A binder for this site on a bacterial ester cyclase has to cover exposed strands and neighbouring loops where greasy side chains lie among threonines, acids and open backbone groups. The chemical problem is to bury the nonpolar surface while giving partners to the polar groups that lose their water.

Target sequence: MTLKTIATRWIEEIWRPGDLATFFELHAAQFADRSPSDRPADREAYRQSILDLYAAFPDFFTVIDDLVCDEAAGKAAIRWTATGTHQGAFMGIEPTGRVITFHGIEIIRVVEDRIVERWGEWDGLVIYAQLTSSDALR

Starting design, a 75-residue minibinder: SEAREDYERFARRFRRRAPPMAEEQLVRVLRTFFRSRGLSPADYAPDGGAGFASDDDVIRHMARLYLEEAERRAQ

Here is the predicted structure of the unmutated complex.
Amino acid sequence: MTLKTIATRWIEEIWRPGDLATFFELHAAQFADRSPSDRPADREAYRQSILDLYAAFPDFFTVIDDLVCDEAAGKAAIRWTATGTHQGAFMGIEPTGRVITFHGIEIIRVVEDRIVERWGEWDGLVIYAQLTSSDALR
Amino acid sequence: SEAREDYERFARRFRRRAPPMAEEQLVRVLRTFFRSRGLSPADYAPDGGAGFASDDDVIRHMARLYLEEAERRAQ
């Protein structure tokens, strides 16, 4: 697989409820999450965080906005936008039923067709603001 | 073209969802796709987008066409 193909599959295919095979296909056993927030940095903790995201937004859907590959370093940077309907508790906020949009960037490092590291940031303040906005935004 | 192939791959993802996206969500993802790429939605609308005043009107029209197709498939 090319670096572009791995990055594209990672964003577009990996996080479906109940689809663990693709997750384990793309992530090395020694995968390290370099942006784990307050979670452990291992592959299982990252997998669980994806499941938690789908529990909160069952219709979670991503758009790849931009993809930059550095083949020599085995790194891809992905700028993305996601949408979802807030149907489960998230950031300490009970479901609001709102459709929200949020953005982020991921950097992944790939060795032998497996993701070994990720760095990720998203616009958490904007997410929180959308979830806590007044009734006029329903 | 590369832009056309990119759109078709993107569209396949949302057109084949079960359940289909709500209209508001689909409008947002379509808008994001076209704005991030500097593309005109009218060039991708099934019926050419003629008769609509703005890109947002074209996008909402496209979203409704896709949802109508999804409804037909569920029957």

All structures and outcomes here are computed rather than measured, with each effect judged by comparing predicted interfaces.

## Design 1: R28Q

Problem: Arg28, on the binder's second helix, lies against target Thr83 and Val99 and hydrogen-bonds to Thr101 and the Val99 backbone. Does R28Q leave predicted binding intact?

Solution: Yes, essentially untouched. Gln28 keeps only the bond to Thr101, while binder Arg17 gains one to the backbone of target Asp59, which may offset the losses. The change is not carried forward.

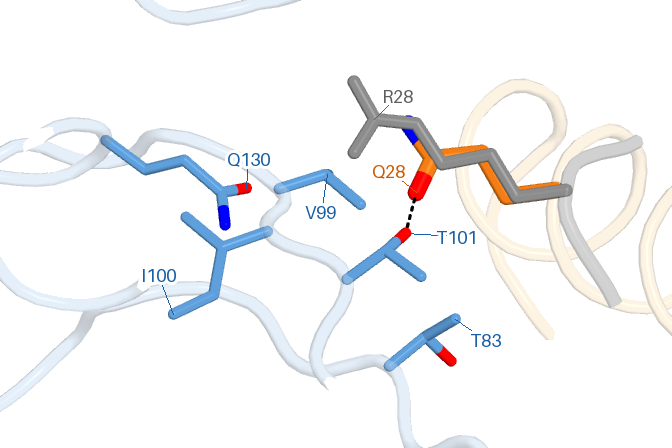
R28Q, with the old side chain gray, the new one orange, and target residues including Thr83, Val99 and Thr101 blue. Here and below, any dashes link polar atoms that lie close in one sampled model; the text follows the consensus of the predictions, so the two can differ.

## Design 2: M21W

Problem: Met21, in the binder loop between the first two helices, rests on target Phe61. Is the M21W variant predicted to hold on as well as before?

Solution: No, it holds on less well, and no reliable bound arrangement emerges. The rigid indole may be too bulky for a spot that flexible methionine fits.

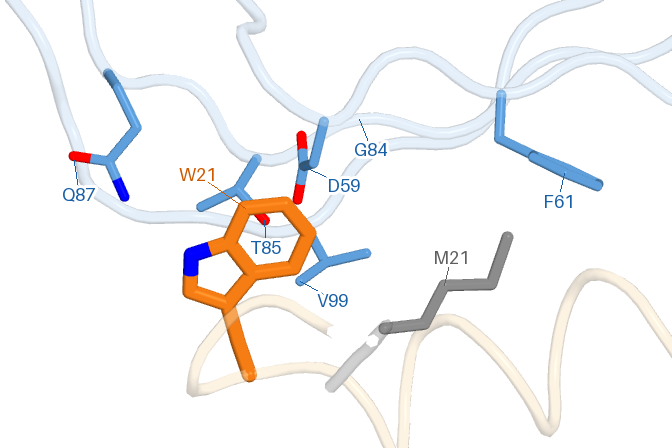
M21W laid onto the earlier pose, near target Asp59, Phe61 and Thr85.

## Design 3: E24K

Problem: Glu24, on the binder's second helix, touches target Val99. Does E24K gain or lose predicted affinity against the best design so far?

Solution: It loses predicted affinity, and its placement becomes uncertain. The valine contact does not explain this, though the charge reversal may be unwelcome on an already arginine-rich binder face.

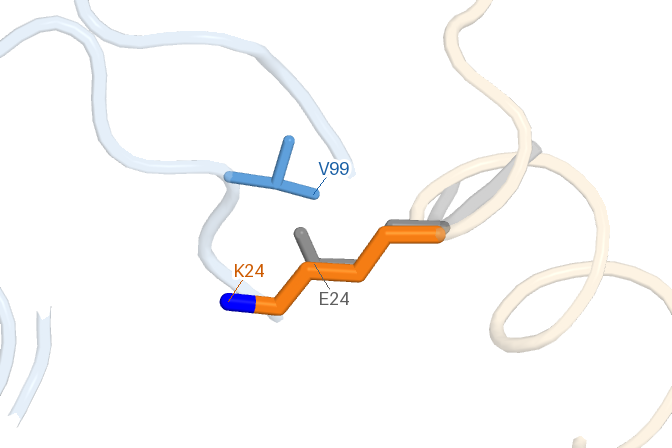
E24K laid onto the earlier pose, beside target Val99.

## Design 4: S36H

Problem: Binder Ser36, late in the second helix, sits against target Asp65. Predict the consequence of S36H for target engagement.

Solution: Probably weaker engagement, with no dependable complex to inspect. An imidazole ring may need more room than this position offers.

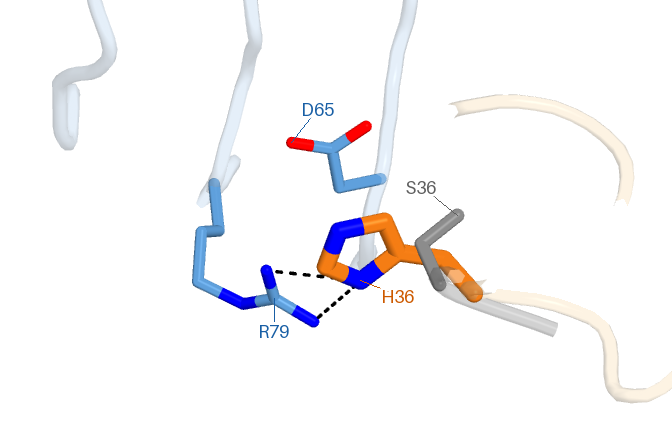
S36H with target Asp65 and Arg79.

## Design 5: R37Y

Problem: Binder Arg37 reaches from the second helix to hydrogen-bond with the backbone of target Ile64. Does R37Y leave modelled binding intact?

Solution: No, it impairs modelled binding and leaves the docking in doubt. Tyrosine probably cannot present a hydrogen-bond donor to the strand as the long, flexible arginine does.

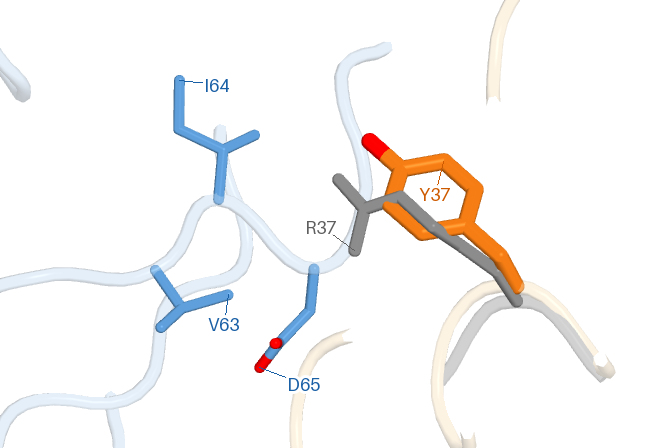
R37Y laid onto the earlier pose, with target Val63, Ile64 and Asp65.

## Design 6: R13L

Problem: Arg13, on the binder's first helix, lies against target Glu12 and Phe61, forms a salt bridge with Glu12, and hydrogen-bonds to the side chain and backbone of Thr62. Is R13L expected to hold on as well?

Solution: No, its predicted hold is weaker, with no clear bound position. Leucine offers nonpolar surface but cannot make those polar links, which is the likely cost.

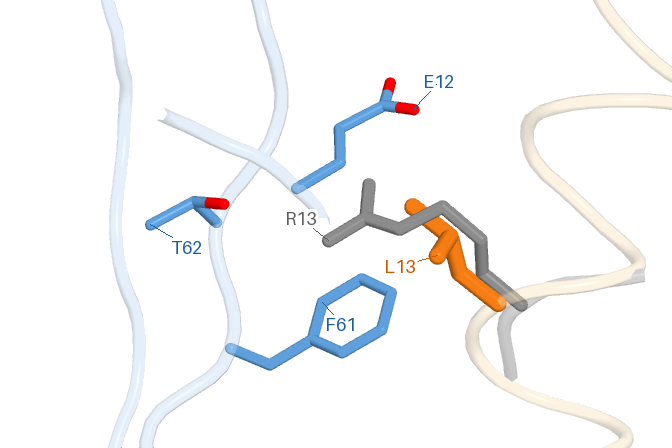
R13L laid onto the earlier pose, with target Glu12, Phe61 and Thr62.

## Design 7: F33N

Problem: Phe33, on the binder's second helix, only grazes target Val63. Can you tell whether F33N gains or loses affinity?

Solution: It loses predicted affinity, and the complex is poorly defined. So light a contact hardly explains the loss; the ring may instead support the binder's own fold.

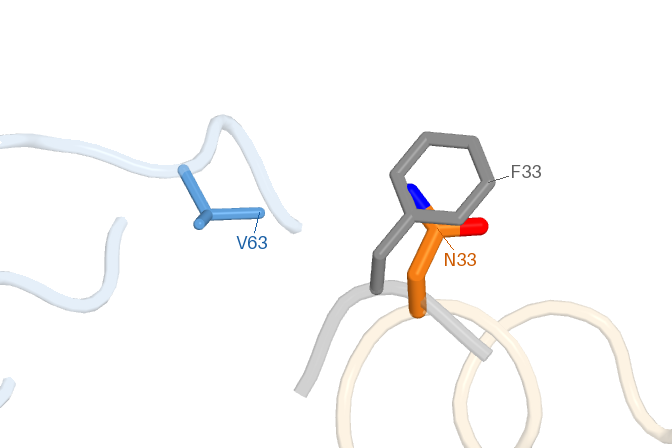
F33N laid onto the earlier pose, beside target Val63.

## Design 8: R9G

Problem: Arg9, on the binder's first helix, brushes target Glu12. What do you predict R9G does to engagement?

Solution: Engagement is probably weaker, and the binder cannot be placed with confidence. Glycine may loosen the helix, and it also removes a positive charge near the target's acid.

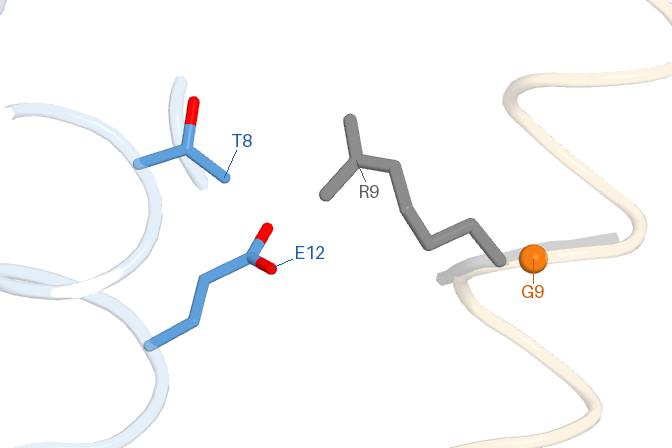
R9G laid onto the earlier pose, with target Thr8 and Glu12.

## Design 9: M21N

Problem: M21N puts a short amide where binder Met21 meets target Phe61. Does it leave predicted binding intact?

Solution: No, predicted binding suffers, and no trustworthy pose results. Taken with the tryptophan result, this suggests that the position needs a side chain both nonpolar and pliable.

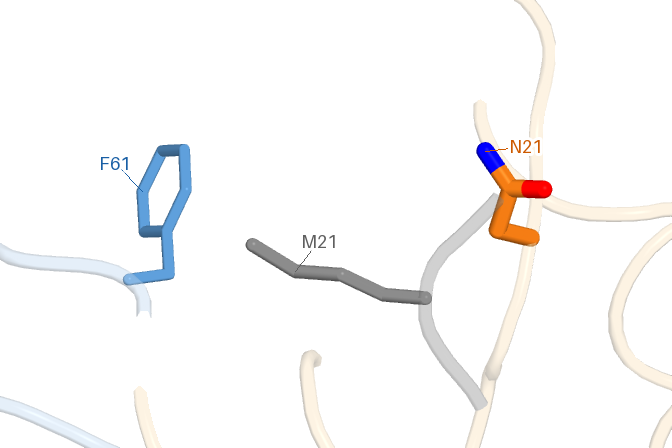
M21N laid onto the earlier pose, beside target Phe61.

## Design 10: R13Y

Problem: R13Y places an aromatic ring where binder Arg13 engages target Glu12, Phe61 and Thr62. Does the modelled variant hold on as well as before?

Solution: No, it is predicted to hold less well, in an uncertain orientation. Tyrosine can hydrogen-bond, but its neutral hydroxyl seems a poor substitute for a charged guanidinium group.

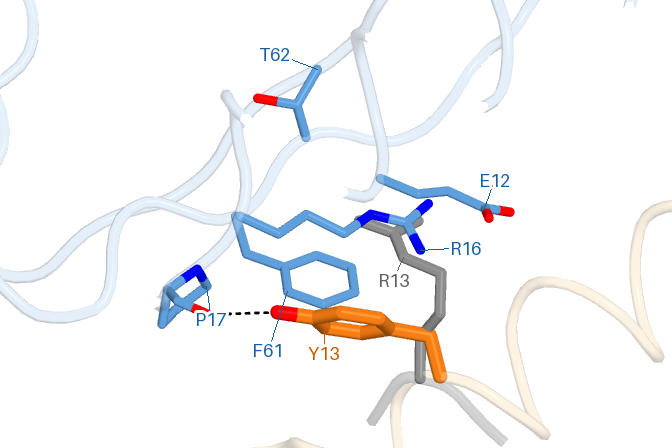
R13Y with target residues including Glu12, Phe61 and Thr62.

## Design 11: F10Y

Problem: Phe10, on the binder's first helix, makes only glancing contact with target Phe61 and Val63. Does F10Y gain or lose affinity?

Solution: It loses computed affinity and has no settled pose. The added hydroxyl may fall in nonpolar surroundings without a partner, although the contacts do not establish this.

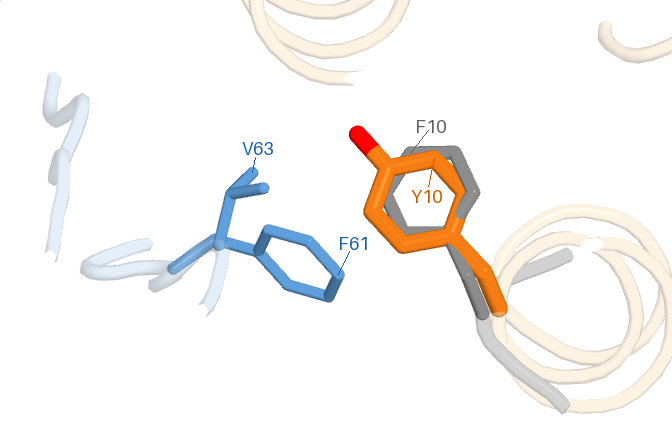
F10Y laid onto the earlier pose, with target Phe61 and Val63.

## Design 12: R13Q

Problem: R13Q offers target Glu12, Phe61 and Thr62 a flexible amide in place of their binder partner Arg13. Predict the consequence for engagement.

Solution: Probably weaker engagement, again without a convincing complex. Leucine, tyrosine and glutamine all fall short here, suggesting that arginine's charge and reach matter.

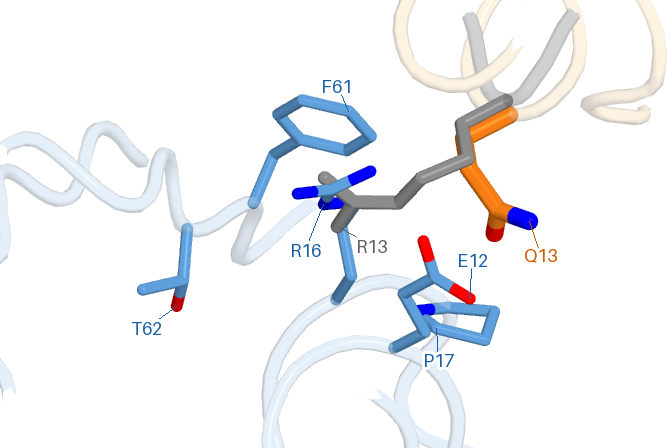
R13Q with target residues including Glu12, Phe61 and Thr62.

## Design 13: F14V

Problem: Phe14, on the binder's first helix, presses against target Phe61. Does F14V leave predicted binding intact?

Solution: Yes, and it improves it. Val14 only skims Phe61, binder Arg17 gains a hydrogen bond to the target Asp59 backbone, and binder Arg13 loses its bond to the target Thr62 side chain. Less bulk may let the helix settle more comfortably around Phe61. F14V is carried forward.

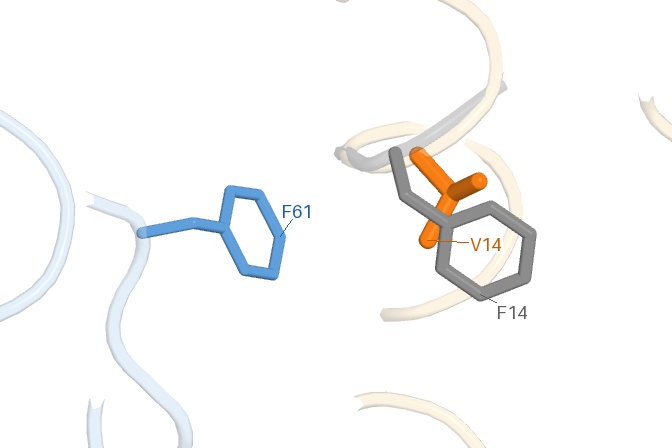
F14V beside target Phe61.

## Design 14: Q25A

Problem: In the best design so far, Gln25 on the second helix hydrogen-bonds to target Thr83 and the Asp59 backbone. Does the Q25A variant hold on as well?

Solution: Yes, it is predicted to hold even better. Ala25 touches target Val99, binder Phe10 and Val14 now sit against target Phe61, and binder Arg17 moves its hydrogen bond from the backbone of target Asp59 to that of Pro58. Glutamine may have been too long for the gap, propping the surfaces apart despite its bonds. Q25A is kept.

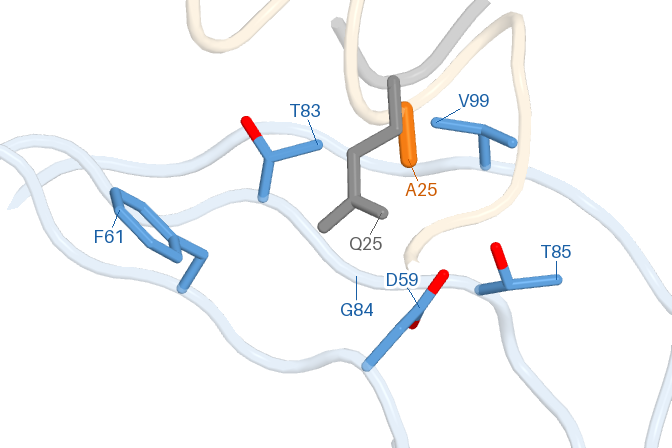
Q25A with target residues including Asp59, Thr83 and Val99.

## Design 15: R28F

Problem: Binder Arg28 still lies across target Thr83 and Val99, bonding to Thr101 and the Val99 backbone. Does R28F gain or lose affinity against the best design so far?

Solution: It loses predicted affinity. Phe28 leans on target Thr81 and Thr101, binder Ala25 shifts from target Val99 to Thr83, and binder Val29 gains contact with target Val63. This packing apparently cannot replace hydrogen bonding, which the tolerated glutamine partly preserved. Arg28 stays.

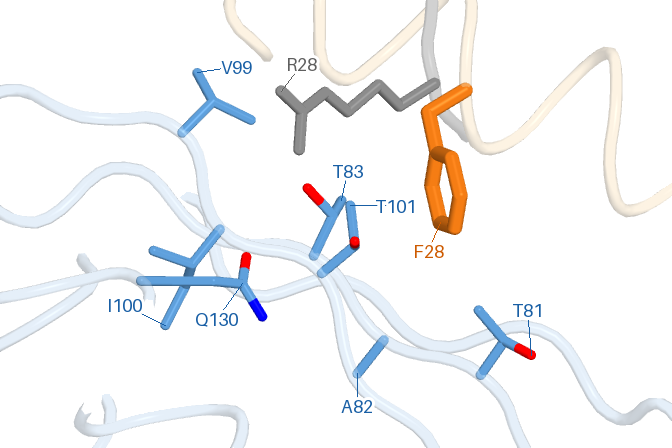
R28F with target residues including Thr81, Thr83, Val99 and Thr101.

## Design 16: P20V

Problem: Pro20, at the end of the binder's first helix, has no lasting contact with the target. Predict the consequence of P20V for engagement.

Solution: Probably stronger engagement. Val20 rests against target Asp59. The added surface may help, as may freeing the backbone from proline's ring just before the loop. P20V joins F14V/Q25A.

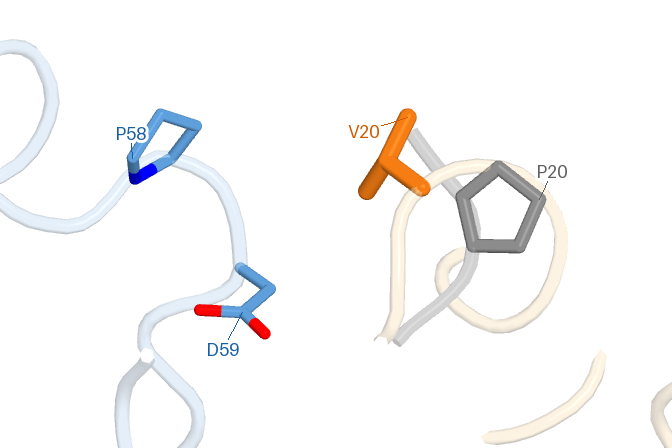
P20V with target Pro58 and Asp59.

## Design 17: M21K

Problem: In the binder loop, Met21 now contacts both Asp59 and Phe61 of the target. Does M21K leave predicted binding intact?

Solution: No, it impairs it. Lys21 finds no stable partner, and binder Arg17 loses its bond to the target Pro58 backbone. New contacts, from binder Val20 to target Thr85 and Gln87 and from binder Arg16 to target Arg16, do not compensate. Lysine probably prefers water to the Phe61 ring, even with an acid nearby. Met21 stays.

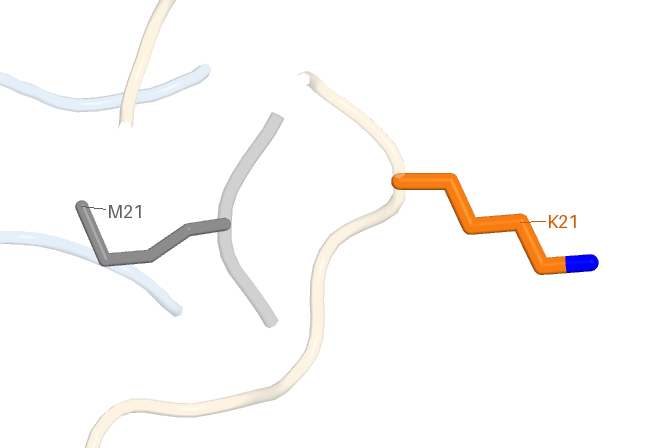
M21K, with the old binder laid onto the new pose and no target residue close enough to draw.

## Design 18: A25N

Problem: Ala25, on the binder's second helix, touches target Val99. Is the A25N variant expected to hold on as well as before?

Solution: Yes, and even better in the prediction. Asn25 nestles among target Asp59, Thr83, Gly84 and Val99, hydrogen-bonding to Thr83 and to the side chain and backbone of Asp59. The binder's Ala22 backbone also bonds to Asp59, while binder Val20 and Val29 lose their packing with Asp59 and Thr83, respectively. One carbon shorter than glutamine, asparagine seems to supply polar partners without crowding. A25N is kept.

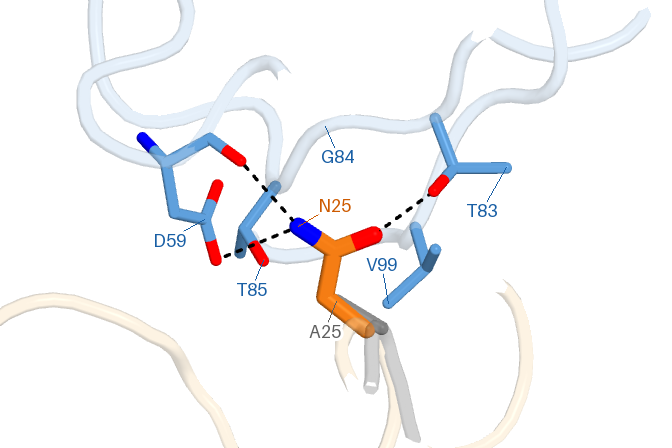
A25N with target residues including Asp59, Thr83, Gly84 and Val99.

## What the target wants

The best design overall is F14V/P20V/Q25N relative to the start. It ranks far above the starting design, and its interface is predicted with confidence.

Final sequence: SEAREDYERFARRVRRRAPVMAEENLVRVLRTFFRSRGLSPADYAPDGGAGFASDDDVIRHMARLYLEEAERRAQ

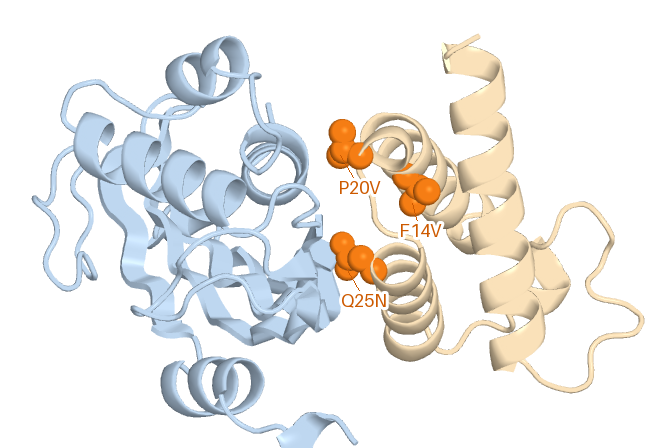
The whole final complex, with the target pale blue, the binder pale orange and the side chains of F14V/P20V/Q25N as orange spheres.

The predictions favor a nonpolar cover for target Phe61, built from binder Phe10, Val14, Met21 and Val29 and flanked by Arg13 and Arg17. Fit appears to matter more than bulk: valine is preferred to phenylalanine at 14, and methionine to tryptophan, asparagine or lysine at 21. Valine is also preferred to proline at 20, although its contact with the target does not persist.

Around that patch, they favor polar side chains of suitable length. Binder Arg13 pairs with target Glu12 and the Thr62 backbone, binder Asn25 links target Asp59 and Thr83, and binder Arg37 reaches the target Ile64 backbone. Position 28 appears to need a group that can hydrogen-bond to target Thr101, such as arginine or glutamine.

The predictions argue against trading the arginines at 13, 28 and 37 for aromatic rings, or Ser36 for the larger histidine. They also favor keeping binder Arg9, Phe10, Glu24 and Phe33, a reminder that a residue with little target contact is not necessarily free to change.